Learning a binder interface swap by swap: a minibinder against a putative transcriptional regulator from Herbiconiux

Target, a putative transcriptional regulator from Herbiconiux (possibly one domain of it): MGGLPVCDVEVVYSVLGIDPARPELLRTLLALGPTTVEAAARAAGLSDGAALQRDVDELVAAGLVHETADAGERLFTADATAIEAMFHSLWRHIDRFGI
Starting binder, a 94-residue minibinder: MKRFRRFSKEAYDKLASGHVGEYDLERWEGMLERLEEKKEKLEKKKEELEKRDDEEARELIRQIDKILVVIDDLIDMIEERVEIQREVKRRKKQ

Predicted complex (target, then binder):
């Protein structure tokens, strides 16, 4: 069962647009594949800490990132299909401006 | 100063070795081109609205600003992924 992508501009903005750490984490997870929050934060040049774990948890709740377990480690993977679905939803929303 | 590394050697190596799957470059490049086109059109629409002095124009500007932030996030994401995958293809031809 795939998660529903984040589809509405207001919702996407609340997930990605307010805190710049979130799009940077998502971008980094997309590039690295399954990895830990600590490794993704290091690769993105972000501070490590509980705040970053909360950011990743919000990305999971939005359906943009998936958590798995491997040998006792929590691994996080960006969902490229969900990102494409988010693009298509955003595209439909922008059309409402007649642009 | 900061934010100059669009991709790391680790990201490149994982893609080149097959640990991370390839995406459809043509489709993702198409998404990138469409986002850049809409960004330009939204910026022009915003300029037109800035000449008005009414509440409707201000609300539309606020909505456009939120859309532009999200568009920039998507452009950065898609551009980096496309660039890493292109670089892998370039180096494999050597």
């Amino acid at each position: 069962m795939g998660g529903l992508p984040v589809c509405d501009v207001e919702v996407v903005y609340s997930v990605l647009g307010i805190d710049p750490a979130r799009p940077e984490l998502l971008r980094t997870l997309l590039a690295l594949g399954p990895t830990t929050v600590e490794a993704a934060a290091r690769a993105a040049g972000l501070s490590d800490g509980a705040a970053l774990q909360r950011d990743v948890d919000e990305l999971v709740a939005a359906g943009l990132v998936h958590e798995t377990a491997d040998a006792g480690e929590r691994l996080f993977t960006a969902d490229a299909t969900a990102i494409e679905a988010m693009f298509h939803s955003l595209w439909r929303h922008i059309d409402r401006f007649g642009i | 100063m900061k934010r100059f590394r669009r991709f790391s050697k680790e990201a490149y190596d994982k893609l080149a070795s097959g640990h991370v799957g390839e995406y459809d470059l043509e489709r993702w490049e198409g998404m990138l081109e469409r986002l850049e086109e809409k960004k330009e059109k939204l910026e022009k629409k915003k300029e037109e609205l800035e000449k008005r002095d009414d509440e409707e124009a201000r609300e539309l500007i606020r909505q456009i600003d939120k859309i532009l932030v999200v568009i920039d996030d998507l452009i950065d994401m898609i551009e980096e992924r496309v660039e890493i995958q292109r670089e892998v293809k370039r180096r494999k031809k050597q």

The binder's three helices cover a mostly helical target surface. Greasy target residues such as L16, L26, L30, F87, L90, W91 and F97 form its core, with charged E24, R27, E84 and D95 among them. Structures and outcomes alike are computed, and no experiment has checked any of them. Each variant is compared with the current lead, and replaces it only if it comes out ahead.

The first variant is K14Y/K45R/E80D, and it comes out behind in the prediction. K14, in the binder's first helix, packs on target L32 and hydrogen-bonds to its backbone; Y14 keeps only the packing. R45 still packs on I99, and D80 keeps its salt bridge with R27. The lost hydrogen bond may contribute, though W28 also loses one to E84.

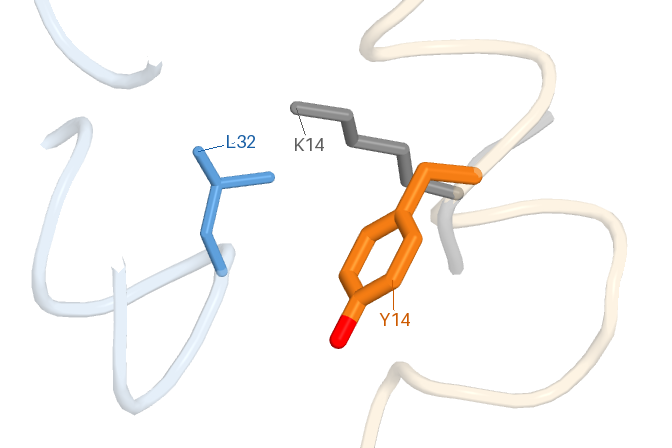
Close-up of K14Y beside target L32, with the old side chain gray, the new one orange and the target blue; the old binder is laid onto the new pose. Throughout, dashed lines are the polar contacts of just the one model drawn; the discussion ignores those that don't recur across predictions.

Next comes M31V/L42M/K45R/V69I, which is predicted to be strongly damaging. In the second helix, M31 packs on E84 and F87, while the smaller V31 reaches only F87. M42 trades I99 for I94, R45 loses I99, and I69, in the third helix, keeps Y13 but not G17. A likely factor is the reduced greasy contact, spread over several positions.

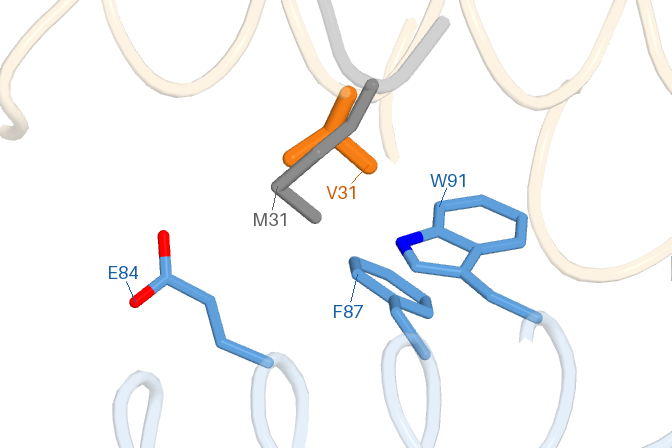
Close-up of M31V near target residues E84, F87 and W91.

The variant R6K/R34S/L74Q has a much reduced predicted binding. R34, on the second helix, packs on F87 and W91; the short S34 touches neither. On the third helix, L74 packs on M86, whereas Q74 packs on F87. K6, like R6 here, has no steady contact. Losing the long side chain at 34 probably hurts, but the polar swap at 74 could share the blame.

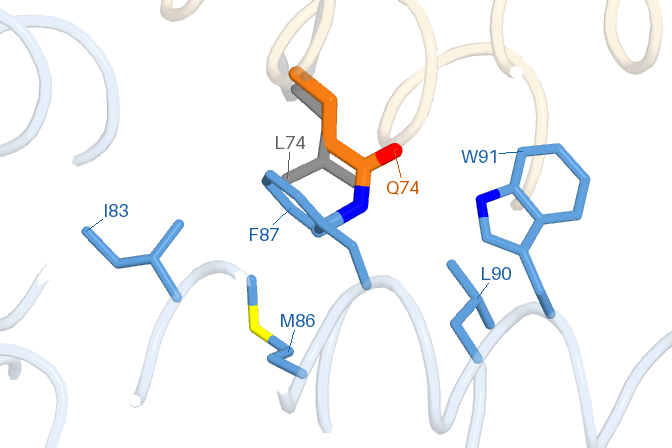
Close-up of L74Q near target residues I83, M86, F87, L90 and W91.

With V20Q/K38Y/M31V, the design is expected to be a much weaker binder. K38 sits on the second helix, packing on W91, I94 and I99, pairing with D95 and hydrogen-bonding to the backbone of I99. Y38 keeps only W91. Q20 gains a hydrogen bond to the backbone of G33, but V31 barely meets E84. An uncharged tyrosine cannot replace the salt bridge, a plausible part of the loss, though the whole pose also shifts.

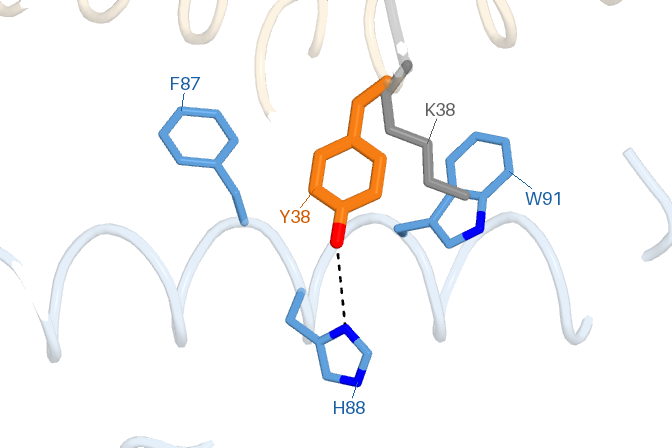
Close-up of K38Y near target residues F87, H88 and W91, with the old binder laid onto the new pose.

In M31L/L42F/I67H, predicted binding is reduced. L31 still packs on E84 and F87, and F42 reaches I94 as well as I99. On the third helix, I67 packs on V9 and I94; H67 keeps I94 and gains a hydrogen bond to Y13. These local contacts don't explain the result. Elsewhere, W28 loses its contacts with E84 and K38 its bond to the I99 backbone, which may matter more.

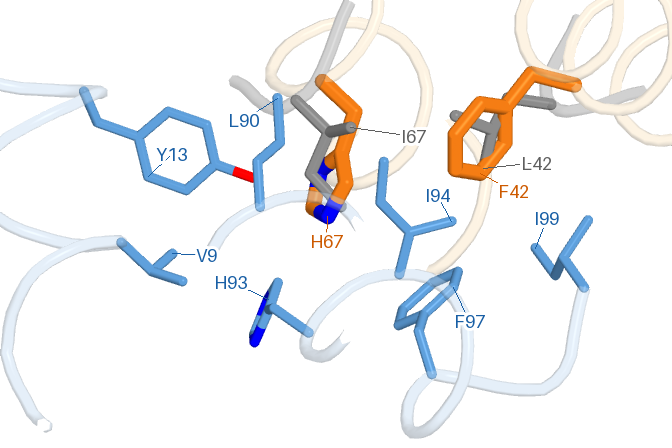
Close-up of I67H and L42F near target residues V9, Y13, L90, H93, I94, F97 and I99.

The swaps L35V/K45E/V70N are predicted to be severely damaging. Before them, L35 packs on F87, K45 on I99, and V70, in the third helix, on V12, Y13 and L90. Afterwards the model settles on no dependable complex, so the new contacts can't be read. Polar N70 in a greasy pocket is one plausible problem, but the variant can't separate it from the other two swaps.

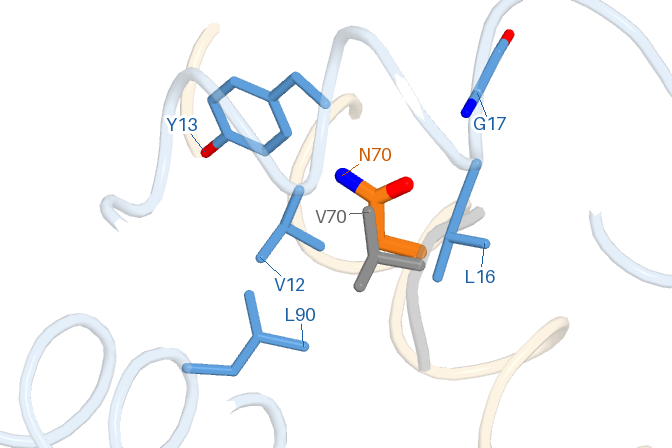
Close-up of V70N near target residues V12, Y13, L16, G17 and L90.

M31Y/K45L/M77I comes out ahead in the prediction and becomes the current lead. Y31 keeps the packing on E84 and F87 and adds a hydrogen bond to E84. L45 packs on F97 instead of I99. In the third helix, I77 holds L26 and R27 and adds P23. Tyrosine suits this spot plausibly because it offers both an aromatic ring and a polar group, but the three swaps arrive together.

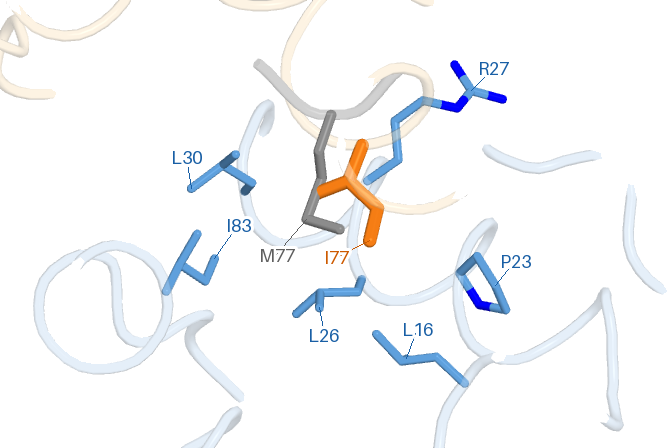
Close-up of M77I near target residues L16, P23, L26, R27, L30 and I83.

A11D/R27T/L45R/D73M is expected to be a much weaker binder. A11, on the first helix, loses its packing on A31 when it becomes D11. R27, on the second, has a salt bridge with E84 that T27 cannot form. R45 moves from F97 to I99, while M73, on the third helix, gains L16 and G17 beside P23. The extra contact at 73 doesn't rescue the variant; the lost charge pair is a reasonable suspect.

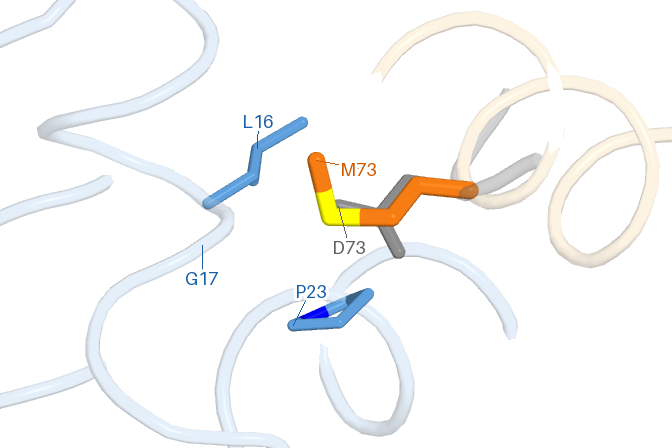
Close-up of D73M near target residues L16, G17 and P23.

The variant R3F/L15I/K66R/D73N is predicted to be advantageous, and it takes over as the current lead. N73 keeps P23 and adds packing on L16 and a hydrogen bond to its backbone. I15 packs on L32, where L15 had no steady contact. R66 keeps Y13 but loses the salt bridge with the target's E10, and F3 touches nothing steadily. Nearby, R6 now pairs with E24, despite lying close to like-charged R27. Uncharged, polar asparagine seems to suit position 73, though its share of the gain is not isolated.

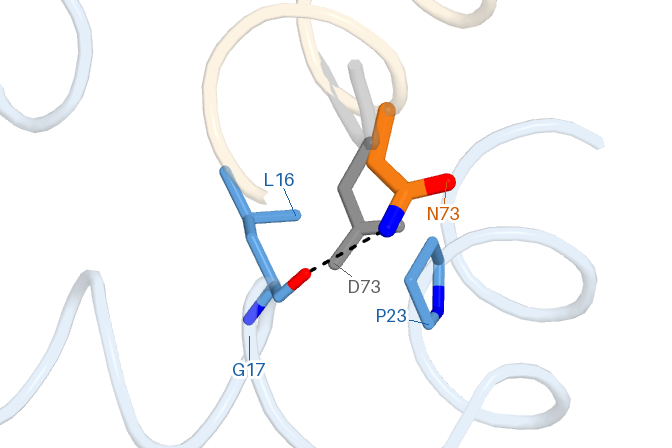
Close-up of D73N near target residues L16, G17 and P23.

With W28T/R34M/I77F, predicted binding is greatly reduced. W28, on the second helix, packs on A80, I83 and E84, and T28 loses all three. M34 keeps W91 but not F87. F77 holds L26 and R27 and adds L30. The loss of the large aromatic side chain at 28 is the likeliest contributor, since 77 gains contact.

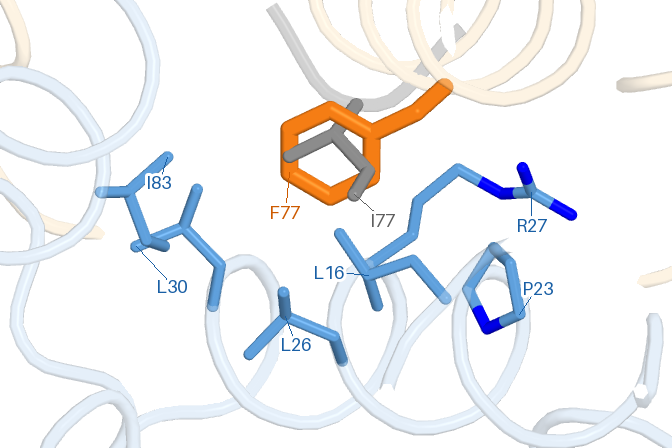
Close-up of I77F near target residues L16, P23, L26, R27, L30 and I83.

A11D/I67T/V70M is expected to enhance affinity, and it is the new current lead. D11 now packs on L32, where A11 had no steady contact. T67 gives up I94 but hydrogen-bonds to H93 and still packs on H93 and F97. M70 keeps Y13, L16 and L90 and adds V12. Longer, greasy methionine plausibly fills this pocket better than valine, but no variant tests it alone.

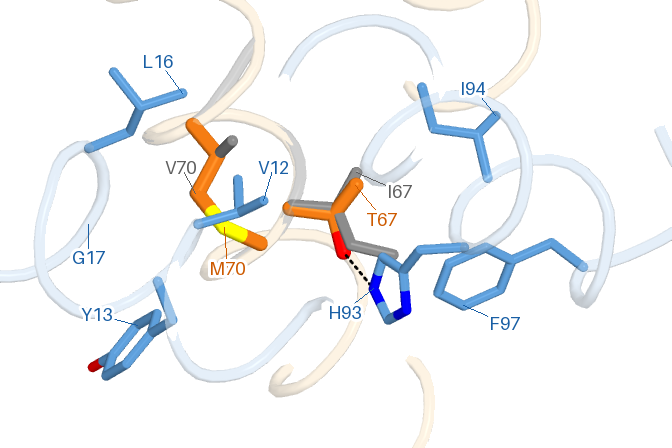
Close-up of V70M and I67T near target residues V12, Y13, L16, G17, H93, I94 and F97.

For R6H/F7W/L45G/E80D, the prediction is a weaker binder. R6, in the loop before the first helix, pairs with E24 and hydrogen-bonds to T28 and the backbone of A43; H6 only packs on A43. W7 keeps A31 but loses L32 and A43. G45 gives up a marginal touch on I99, and D80 keeps its salt bridge with R27. Fewer polar and charged contacts at 6 may explain part of the drop.

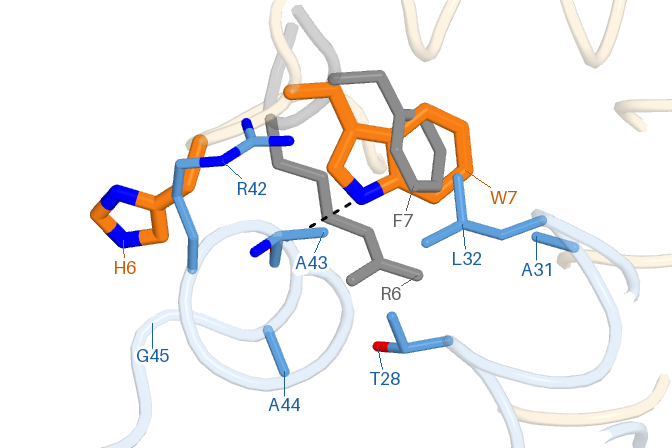
Close-up of R6H and F7W near target residues T28, A31, L32, R42, A43, A44 and G45.

The swaps Y31M/M70F/D76Y come out behind in the prediction. M31 still packs on E84 and F87 but lacks tyrosine's hydrogen bond to E84. F70 contacts V9, V12, M86 and L90 while losing Y13 and L16. Y76, on the third helix, gains packing on P23, E24 and R27 plus a hydrogen bond to E24. These gains don't offset the losses; the rigid ring at 70 may fit less well than flexible methionine.

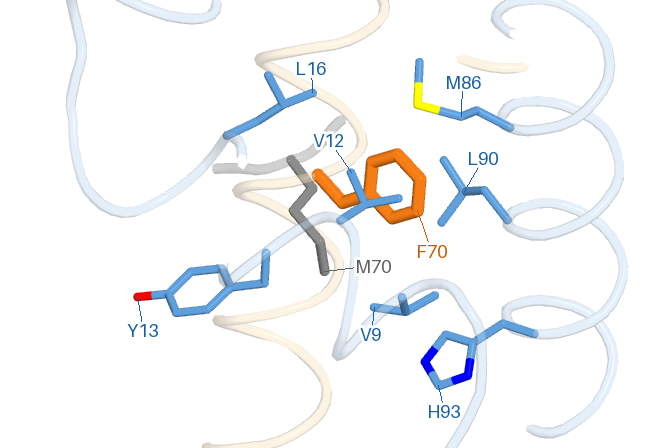
Close-up of M70F near target residues V9, V12, Y13, L16, M86, L90 and H93.

G18N/L25I/R34M is predicted to be tolerated, with binding about level with the current lead, which stays. N18, on the first helix, gains a hydrogen bond to the backbone of G33. I25 has no steady contact, as before. M34 packs on F87 and W91 just as R34 does, which suggests that length and greasy surface matter here more than charge.

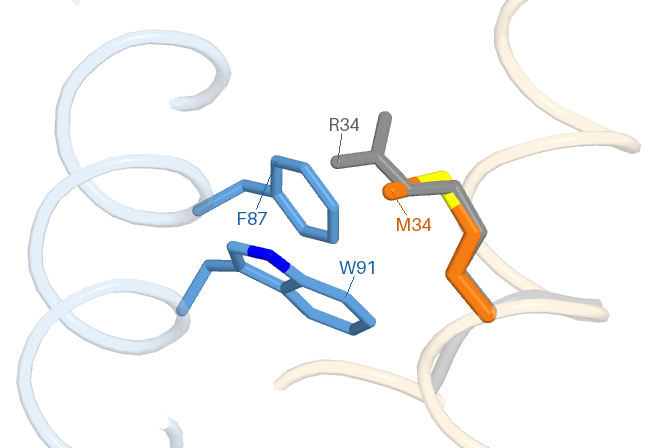
Close-up of R34M near target residues F87 and W91.

In R6Q/Y31N/L42W/I77S, predicted binding falls sharply. Q6 loses the salt bridge with E24. N31 keeps the hydrogen bond to E84 but packs on F87 and W91 instead of E84 and F87. W42 gains H93 and I94, yet S77 loses its packing on P23, L26 and R27, keeping only a hydrogen bond from its own backbone to R27. Small, polar serine poorly replaces isoleucine's greasy contact, a likely factor, although the pose shifts too.

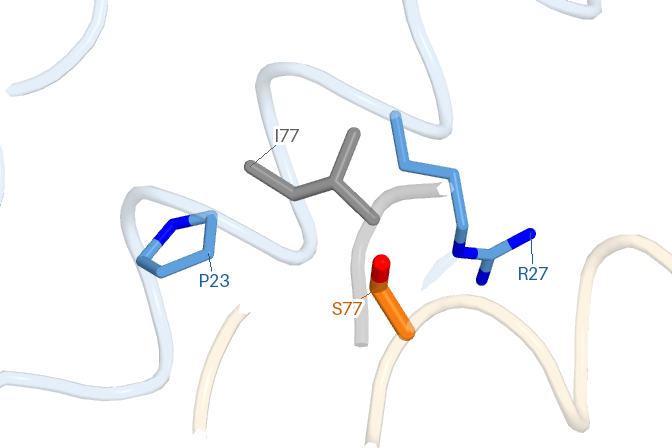
Close-up of I77S near target residues P23 and R27, with the old binder laid onto the new pose.

R27K/Y31M/L35R/N73D is predicted to be highly damaging. K27 packs on E84 without the salt bridge, even though its charge is unchanged. M31 loses the hydrogen bond and packing at E84. R35 barely meets W91, where L35 had packed on F87, and D73 keeps P23 but loses L16. Putting a charge at greasy position 35 is a plausible cause among several.

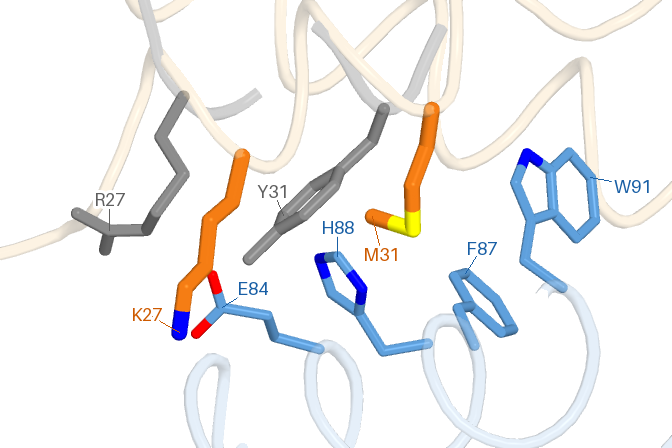
Close-up of Y31M and R27K near target residues E84, F87, H88 and W91.

G18N/Q63E/R81T leaves predicted binding essentially unchanged, so the lead stays. N18 hydrogen-bonds to the backbones of L30 and A31 and packs on L32, while H19 loses its own bond to the A31 backbone. E63 packs on F97 like Q63, and T81 only brushes L30. The new bonds at 18 may simply balance the losses nearby.

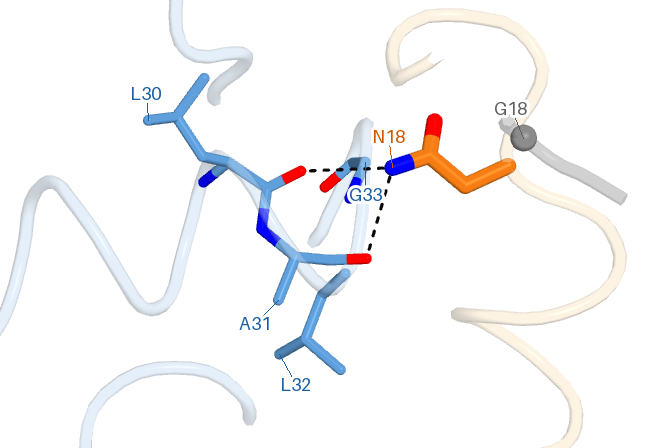
Close-up of G18N near target residues L30, A31, L32 and G33.

The variant F7Y/E22I/R34M is expected to bind about as well as the lead, which is kept. Y7 holds A31, L32 and A43 exactly as F7 does, I22 has no steady contact, and M34 again covers F87 and W91. One aromatic ring replacing another plausibly preserves the loop's packing.

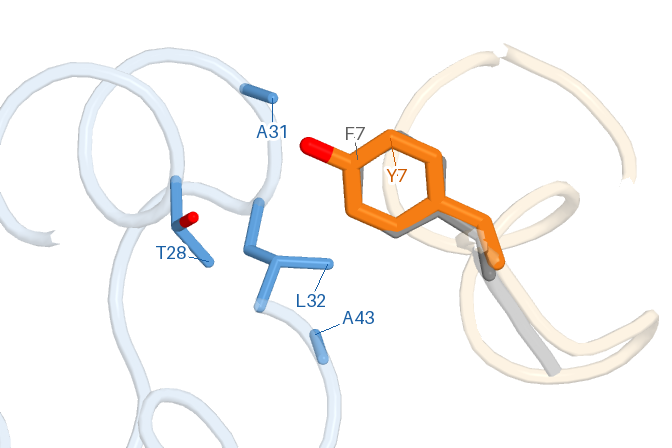
Close-up of F7Y near target residues T28, A31, L32 and A43.

The overall best is the A11D/I67T/V70M variant, which carries the earlier gains with it and is predicted to be a far stronger binder than the start.
Final binder: MKFFRRFSKEDYDKIASGHVGEYDLERWEGYLERLEEKKEKLEKLKEELEKRDDEEARELIRQIDRTLVMIDNLIDIIEERVEIQREVKRRKKQ

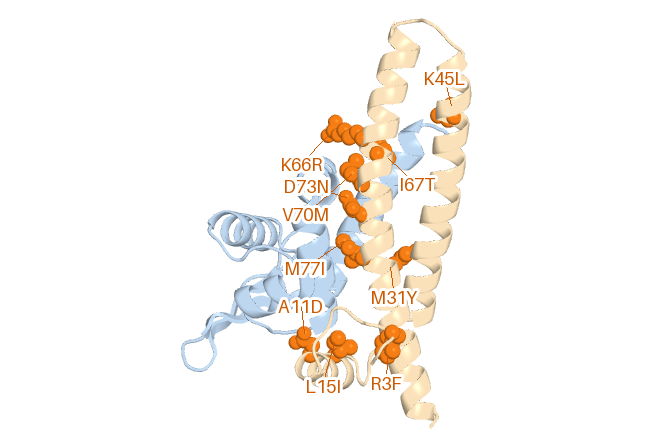
The whole final complex, with the target pale blue, the binder pale orange and the side chains that differ from the start shown as orange spheres.

What does this target want? The predictions favor a greasy third-helix face: methionine at 70 against V12, Y13, L16 and L90, isoleucine at 77 against P23, L26 and R27, and leucine at 74. On the second helix they favor tryptophan at 28, tyrosine at 31, leucine at 35 and a long side chain at 34, either arginine or methionine. Charge belongs where it finds a partner: arginine at 27 for E84, lysine at 38 for D95, arginine at 6 for E24. Asparagine at 73 suits the edge near L16 and P23, and threonine at 67 suits H93. Positions 18 and 22 look permissive. Best avoided are small or polar residues at 28, 70 and 77, a charge at 35, and losing the charge at 27 or 38. Most of these swaps were tried in company, so each lesson is a lead to test, not a settled rule.